Biochemist: The target is phosphoribosyl-AMP cyclohydrolase, with this sequence: MNIDFKKSNGLVPVIAQEYGTNEILMLGYMNKEAFDLTIETKIVHYFSRSKNRIWKKGEESGHIQKLIDLRVDCDEDTLLVIVEQVGNTACHTGAKSCFYRSYFEDNKQT

The starting minibinder is: SLAEIEEGRREREITRRVLFRRLNELKAEEGVDDPNMTPEEFVEYLRRSGSVYAINFRASYEFYMRLVAEGEAAEAAYLNQ

A model of the two together, with the target as the first chain:
Amino acid sequence: MNIDFKKSNGLVPVIAQEYGTNEILMLGYMNKEAFDLTIETKIVHYFSRSKNRIWKKGEESGHIQKLIDLRVDCDEDTLLVIVEQVGNTACHTGAKSCFYRSYFEDNKQT
Amino acid sequence: SLAEIEEGRREREITRRVLFRRLNELKAEEGVDDPNMTPEEFVEYLRRSGSVYAINFRASYEFYMRLVAEGEAAEAAYLNQ
């Protein structure tokens, strides 16, 4: 499997999806080393663009993402990680998914 | 605990292997033919040359060095019990 880390200055976007439910949990990024660490430890590691650092998902909270499967898109520049989300909490806000705000539902209450 | 120290040692070993594999890959890509260049020296090389990999490789090196520092602190604390 080939992954094109050169397109986006050494980073690829990564979608995390919950195993079993198929719920989309979050979007993150990996450099090559974060990818290799993820494969070799089976714990998802991301690259923070705002802090320019690698971080192990859940290293402080314990809400790690255990890797079940990893897939690459047809252009080889985007990853899907299928994970067991420990603690049922992927978002730093405490939510299961970072995608919990709905534009249309939030705007119904005018 | 001894279990936490052993887990930390495994994590550092994996991370070191990943870092040095990447070092060799990027040296080859950059045309650097110096088998003795350390990761720290290569971080500086990438920075000076304006390589697109400079920030990303430095981040990876700093992640490894953080794990080393945390492991040393944990082992020192254990020995002082």

Structural biologist: All structures and outcomes here are computed rather than measured, with each effect reflecting how a model rates the predicted interface.

Biochemist: What happens to the binder with arginine in place of Glu29, leucine in place of Phe57 and asparagine in place of Ala59?

Structural biologist: The mutant ranks far lower and cannot be placed reliably. In the parent sequence, Glu29 on helix 1 forms a salt bridge with target Lys6. On helix 3, Phe57 grazes target Glu33 and Ala59 rests against target Phe47. Charge reversal or crowding could be responsible.

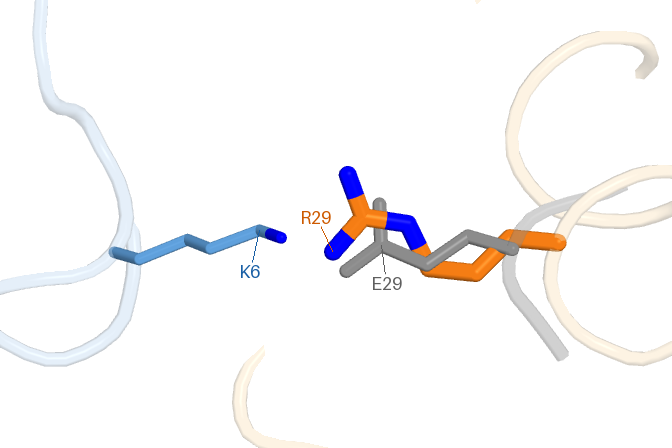
Arginine in place of Glu29, overlaid on the parent pose near target Lys6, with old side chains gray, new ones orange and target residues blue. These views use one predicted model apiece and draw its polar contacts as dashes; the text counts only contacts that most of the models share.

Biochemist: And lysine in place of Arg17, with phenylalanine in place of Glu25?

Structural biologist: Predicted binding is greatly reduced, leaving the pose uncertain. Arg17 pairs with target Glu40, and lysine keeps the charge but may not match its reach. Phenylalanine also removes an acid lying near target Lys32.

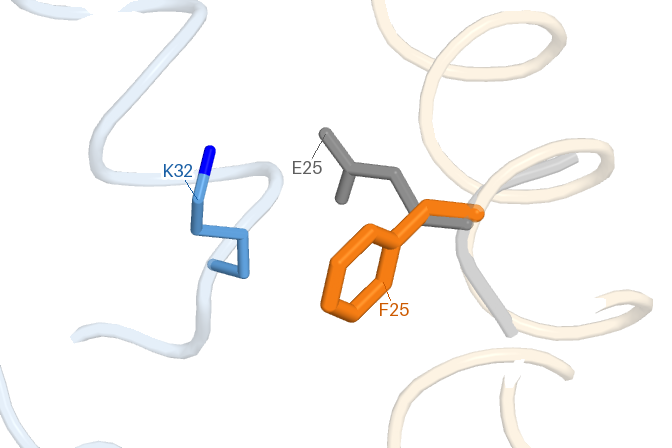
Phenylalanine in place of Glu25, overlaid on the parent pose near target Lys32.

Biochemist: How about tyrosine in place of Phe63 and lysine in place of Arg66?

Structural biologist: This pair ranks higher and becomes the parent sequence. Tyrosine covers the same target residues as phenylalanine: Leu37, His45 and Ile54. Lys66 keeps the salt bridge to target Glu59 without arginine's close approach to target Arg53. Less repulsion is a plausible explanation, though neither substitution is tested alone.

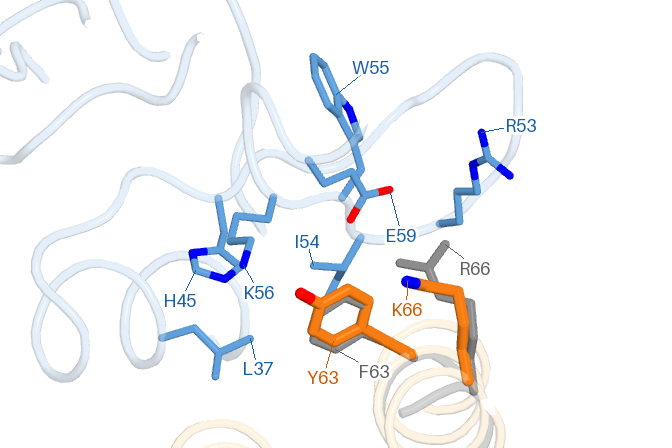
Tyrosine in place of Phe63 and lysine in place of Arg66, with target Leu37, His45, Arg53, Ile54 and Glu59.

Biochemist: What about arginine in place of Glu11 and phenylalanine in place of Ala59?

Structural biologist: The calculation strongly disfavors them and finds no dependable arrangement. Glu11, on helix 1, pairs with target Lys56, which arginine could repel. Phenylalanine may also be too large where alanine meets target Phe47.

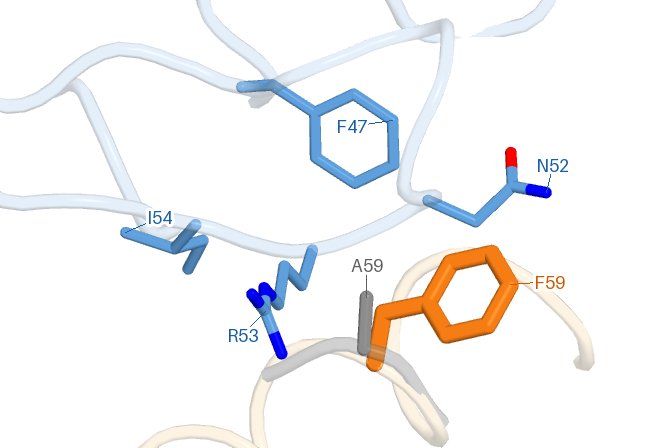
Phenylalanine in place of Ala59, with target Phe47, Asn52, Arg53 and Ile54.

Biochemist: Take glutamate in place of Arg22, glutamine in place of Asn56 and proline in place of Phe57.

Structural biologist: By the model, that mutant is much less likely to bind, and its position is unresolved. Arg22 lies against target Lys32 and pairs with target Glu33, an attraction glutamate would reverse. Asn56 hydrogen-bonds to target Asn9 and Asn31, which a longer side chain might disturb. Proline could also distort helix 3.

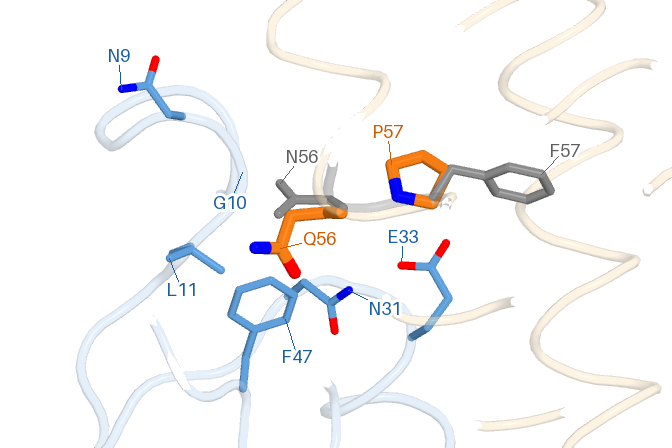
Glutamine in place of Asn56 and proline in place of Phe57, overlaid on the parent pose near target Asn9, Asn31 and Glu33.

Biochemist: What comes of serine in place of Asn56, leucine in place of Ser60 and phenylalanine in place of Tyr63?

Structural biologist: Predicted binding is improved, and all three carry forward. Ser56 gives up asparagine's hydrogen bonds and only brushes target Asn31 and Glu33. Position 60 also loses a hydrogen bond to target Asn31, but leucine extends its packing from target Glu33 to Leu37 and Ile54. Phe63 keeps tyrosine's partners. Binder Val18 shifts from target Glu33 and Asp36 toward Glu40, and Ala59 eases off target Phe47. Fuller hydrophobic burial may outweigh the lost polar bonds, though the credit is shared.

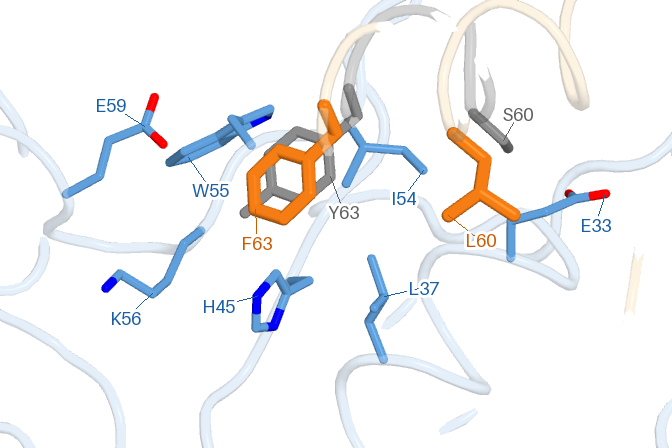
Leucine in place of Ser60 and phenylalanine in place of Tyr63, with target Glu33, Leu37, His45 and Ile54.

Biochemist: Suppose we have phenylalanine in place of Tyr53, tyrosine in place of Ala59 and tryptophan in place of Phe63.

Structural biologist: The ranking is far lower, with no trustworthy docking. Tyr53 only skims target Lys6. Ala59 sits just off target Phe47 and the Asn52 to Ile54 strand, while Phe63 is already well seated, so the two added bulky rings may not fit.

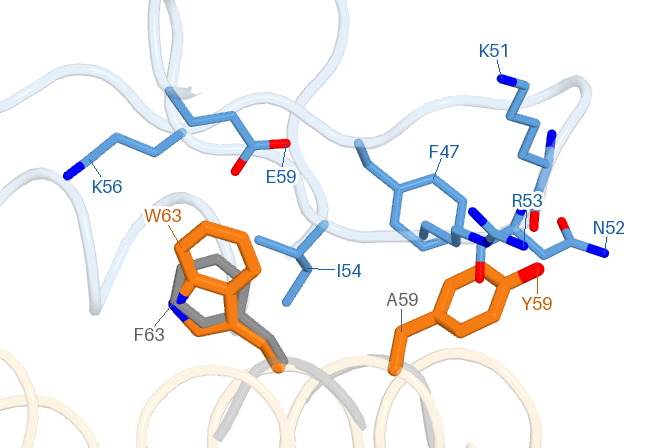
Tyrosine in place of Ala59 and tryptophan in place of Phe63, overlaid on the parent pose near target Phe47, Asn52 and Ile54.

Biochemist: What does asparagine in place of Leu60 do alone?

Structural biologist: It sharply reduces predicted binding, and the model cannot settle on a pose. Leucine covers target Glu33, Leu37 and Ile54, and a polar amide probably suits that largely greasy spot poorly. Serine is accommodated earlier, but it is smaller and comes with Asn56's hydrogen bonds.

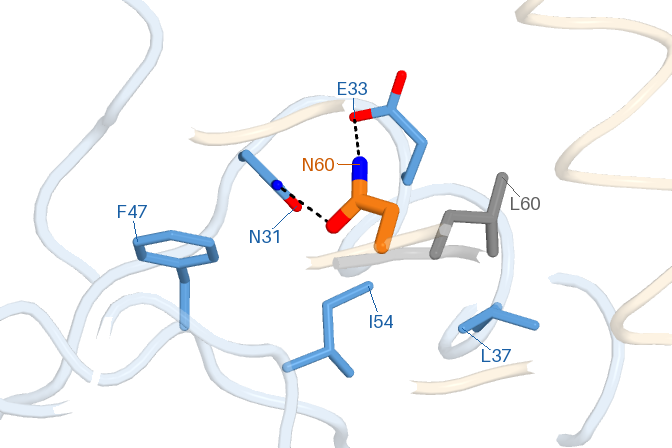
Asparagine in place of Leu60, with target Glu33, Leu37 and Ile54.

Biochemist: And serine in place of Thr15?

Structural biologist: This mutant is strongly disfavored by the calculation, its placement unclear. Thr15, on helix 1, leans on target Leu37. Serine lacks threonine's methyl group, suggesting that this small nonpolar contact matters considerably.

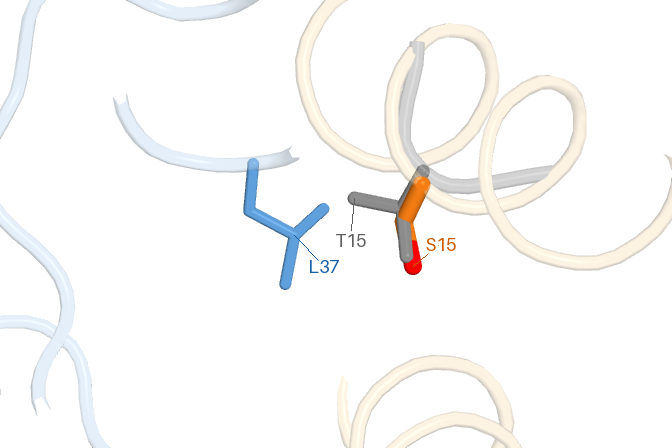
Serine in place of Thr15, overlaid on the parent pose near target Leu37.

Biochemist: How does the binder fare with tyrosine in place of Arg17, tryptophan in place of Val18 and tyrosine in place of Glu29?

Structural biologist: It ranks much lower and has no convincing pose. The tyrosines cannot make the parent's salt bridges to target Glu40 and Lys6, and tryptophan may overfill valine's space against target Leu37 and Glu40.

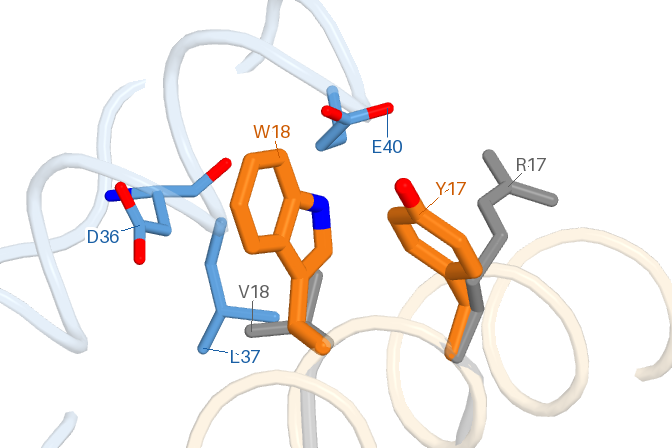
Tyrosine in place of Arg17 and tryptophan in place of Val18, overlaid on the parent pose near target Asp36, Leu37 and Glu40.

Biochemist: What about asparagine in place of Ser56 with phenylalanine in place of Leu60?

Structural biologist: Binding becomes far less likely, by the model, and no clear complex emerges. Asparagine, near target Asn31, is accommodated in the starting design, but alongside Ser60. A rigid ring may not fit leucine's site against target Leu37 and Ile54, or the two larger residues may be incompatible.

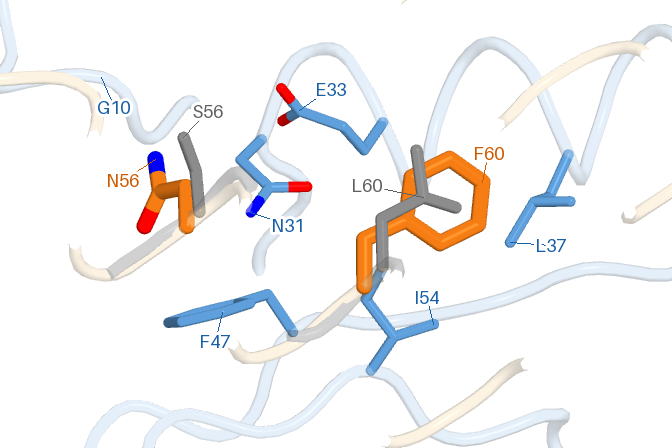
Asparagine in place of Ser56 and phenylalanine in place of Leu60, overlaid on the parent pose near target Asn31, Glu33, Leu37 and Ile54.

Biochemist: And isoleucine in place of Ala59 with tryptophan in place of Leu60?

Structural biologist: Predicted binding drops steeply, with the pose in doubt. Both add bulk where helix 3 approaches target Phe47 and Ile54, so hydrophobic character without the matching shape seems insufficient.

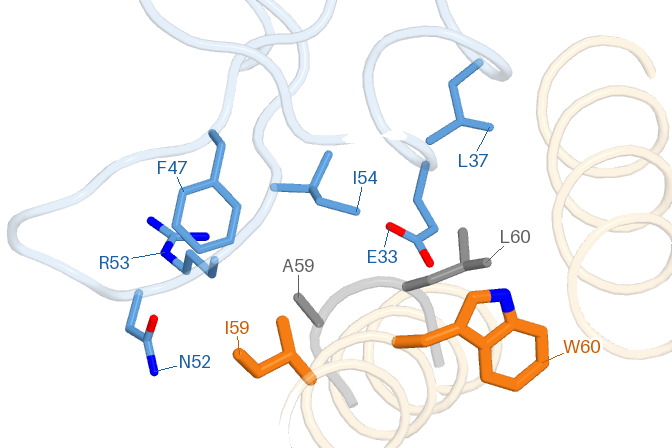
Isoleucine in place of Ala59 and tryptophan in place of Leu60, with target Leu37, Phe47 and Ile54.

Biochemist: What is the effect of glycine in place of Ala59?

Structural biologist: Predicted binding is essentially unchanged, so the parent sequence keeps alanine. Of alanine's light contacts, glycine retains only target Ile54, while binder Phe63 gains packing against target Lys56. The methyl group apparently contributes little.

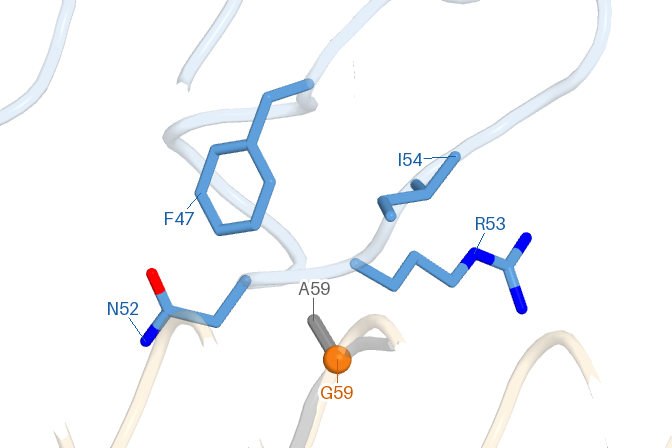
Glycine in place of Ala59, with target Phe47, Asn52, Arg53 and Ile54.

Biochemist: And leucine in place of Glu11?

Structural biologist: The calculation favors it, and it joins the parent sequence. The salt bridge to target Lys56 goes, and leucine settles against target Thr41. Exposed charge pairs often contribute little because they compete with water, so nonpolar packing may be worth more here.

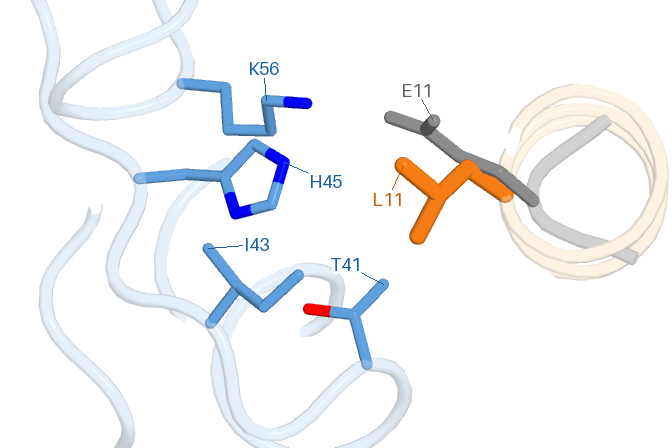
Leucine in place of Glu11, with target Thr41, Ile43, His45 and Lys56.

Biochemist: How about isoleucine in place of Arg10 and phenylalanine in place of Tyr53?

Structural biologist: That combination ranks far lower, without a reliable binding mode. Arg10 hydrogen-bonds to the backbone of target Thr41, which isoleucine's side chain cannot do. Tyr53 has no consistent target partner, making Arg10 the more obvious suspect, although an indirect effect of Phe53 remains possible.

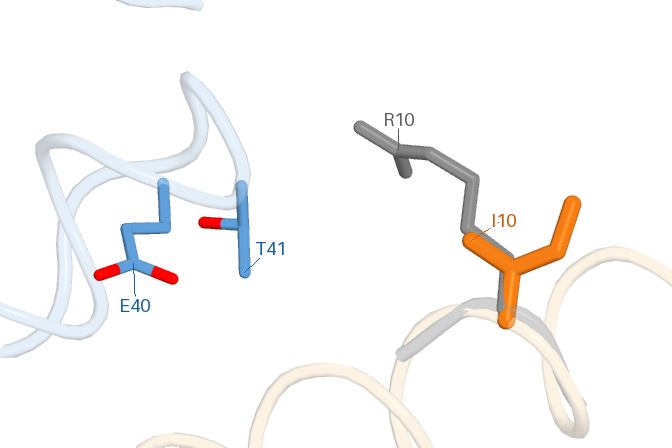
Isoleucine in place of Arg10, overlaid on the parent pose near target Glu40 and Thr41.

Biochemist: What does histidine in place of Leu60 give?

Structural biologist: A mutant less likely to bind, by the model. Histidine still meets target Glu33 and Ile54 but misses Leu37, and binder Arg21 loses its salt bridge to target Asp36. The polar ring seems to cover this patch less well than leucine.

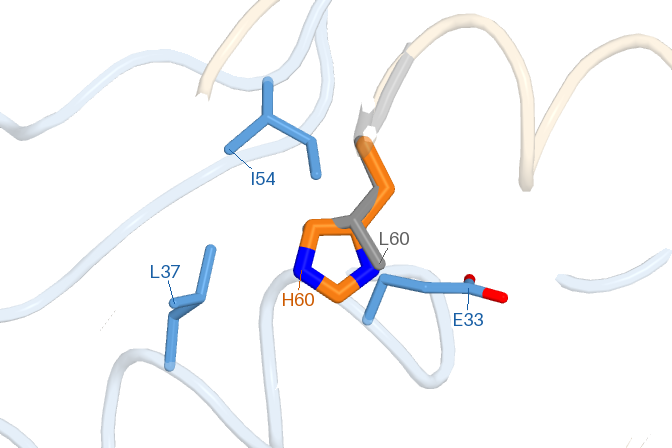
Histidine in place of Leu60, with target Glu33, Leu37 and Ile54.

Biochemist: Consider leucine in place of Ile14, threonine in place of Val18 and glutamate in place of Ala59.

Structural biologist: They are heavily disfavored, and the predicted placement is unreliable. Ile14 fits against target Glu40 and Thr41, and Val18 against target Leu37 and Glu40. The substitutions reshape the former, make the latter polar and put a charge into alanine's narrow space. Any could contribute.

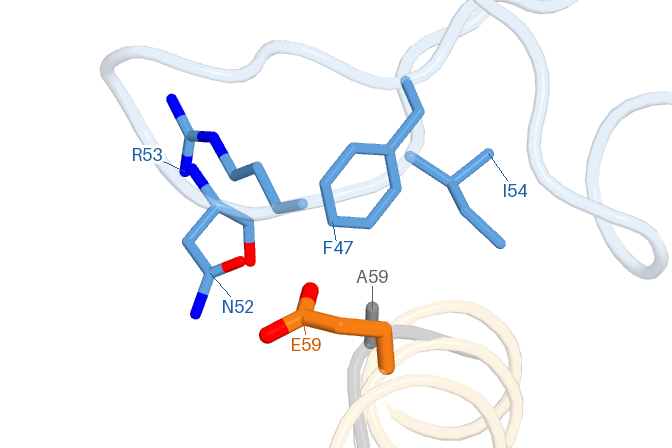
Glutamate in place of Ala59, with target Phe47, Asn52, Arg53 and Ile54.

Biochemist: What about tyrosine in place of Leu11, alanine in place of Glu29 and leucine in place of Ser56?

Structural biologist: The mutant ranks far lower. Tyr11 keeps the contact with target Thr41 and adds a hydrogen bond to target His45, Leu56 reaches target Gly10 and Phe47, and position 29 has no stable partner either way. But the binder shifts, parting Ile14 from target Thr41 and Lys66 from target Glu59. The new contacts appear to come at the expense of the overall fit.

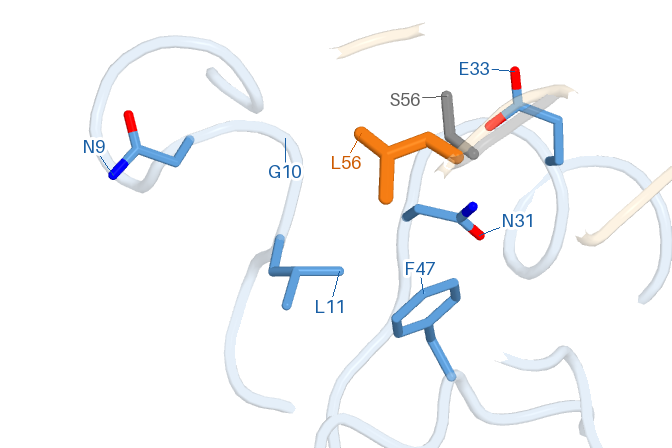
Leucine in place of Ser56, with target Gly10, Asn31, Glu33 and Phe47.

Biochemist: And tyrosine in place of Ser56 with asparagine in place of Lys66?

Structural biologist: Predicted binding is much reduced, and the pose is undetermined. Tyrosine may crowd serine's spot beside target Asn31 and Glu33, while asparagine lacks the charge to pair with target Glu59. The parent sequence stays.

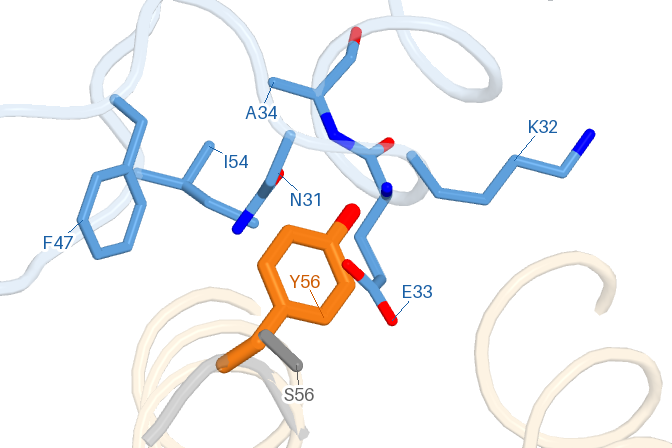
Tyrosine in place of Ser56, overlaid on the parent pose near target Asn31, Glu33 and Phe47.

Biochemist: Which design ranks highest overall?

Structural biologist: The one carrying Leu11, Ser56, Leu60 and Lys66, which ranks far above the start and has a confidently predicted interface: SLAEIEEGRRLREITRRVLFRRLNELKAEEGVDDPNMTPEEFVEYLRRSGSVYAISFRALYEFYMKLVAEGEAAEAAYLNQ

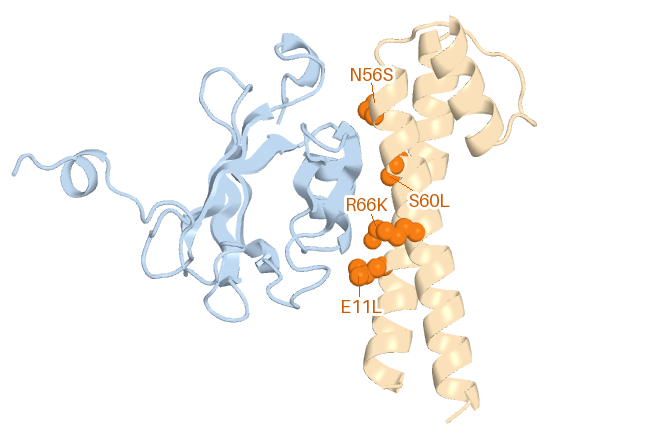
The final complex, with the target pale blue, the binder pale orange and side chains differing from the start as orange spheres.

Biochemist: So what does this target want from a binder?

Structural biologist: The predictions favor snug nonpolar packing around target Leu37 and Ile54, supplied by Leu60 and Phe63 on helix 3 and Thr15 and Val18 on helix 1. Binder Leu11 and Ile14 extend it to target Thr41, and Ile55 rests on target Asn52. Single substitutions support Leu11, Thr15 and Leu60 most directly.

Around that core, the favored design sets positive side chains against target acids: Arg17 with Glu40, Arg21 with Asp36 and Glu40, Arg22 with Glu33, and Lys66 with Glu59. Binder Arg10 adds a hydrogen bond to the target backbone.

The calculations argue against asparagine or histidine at binder position 60 and serine at 15. Less directly, since those substitutions come in groups, they suggest keeping positions 56 and 59 small, preserving the positive rim, and avoiding tryptophan at 18, 60 or 63.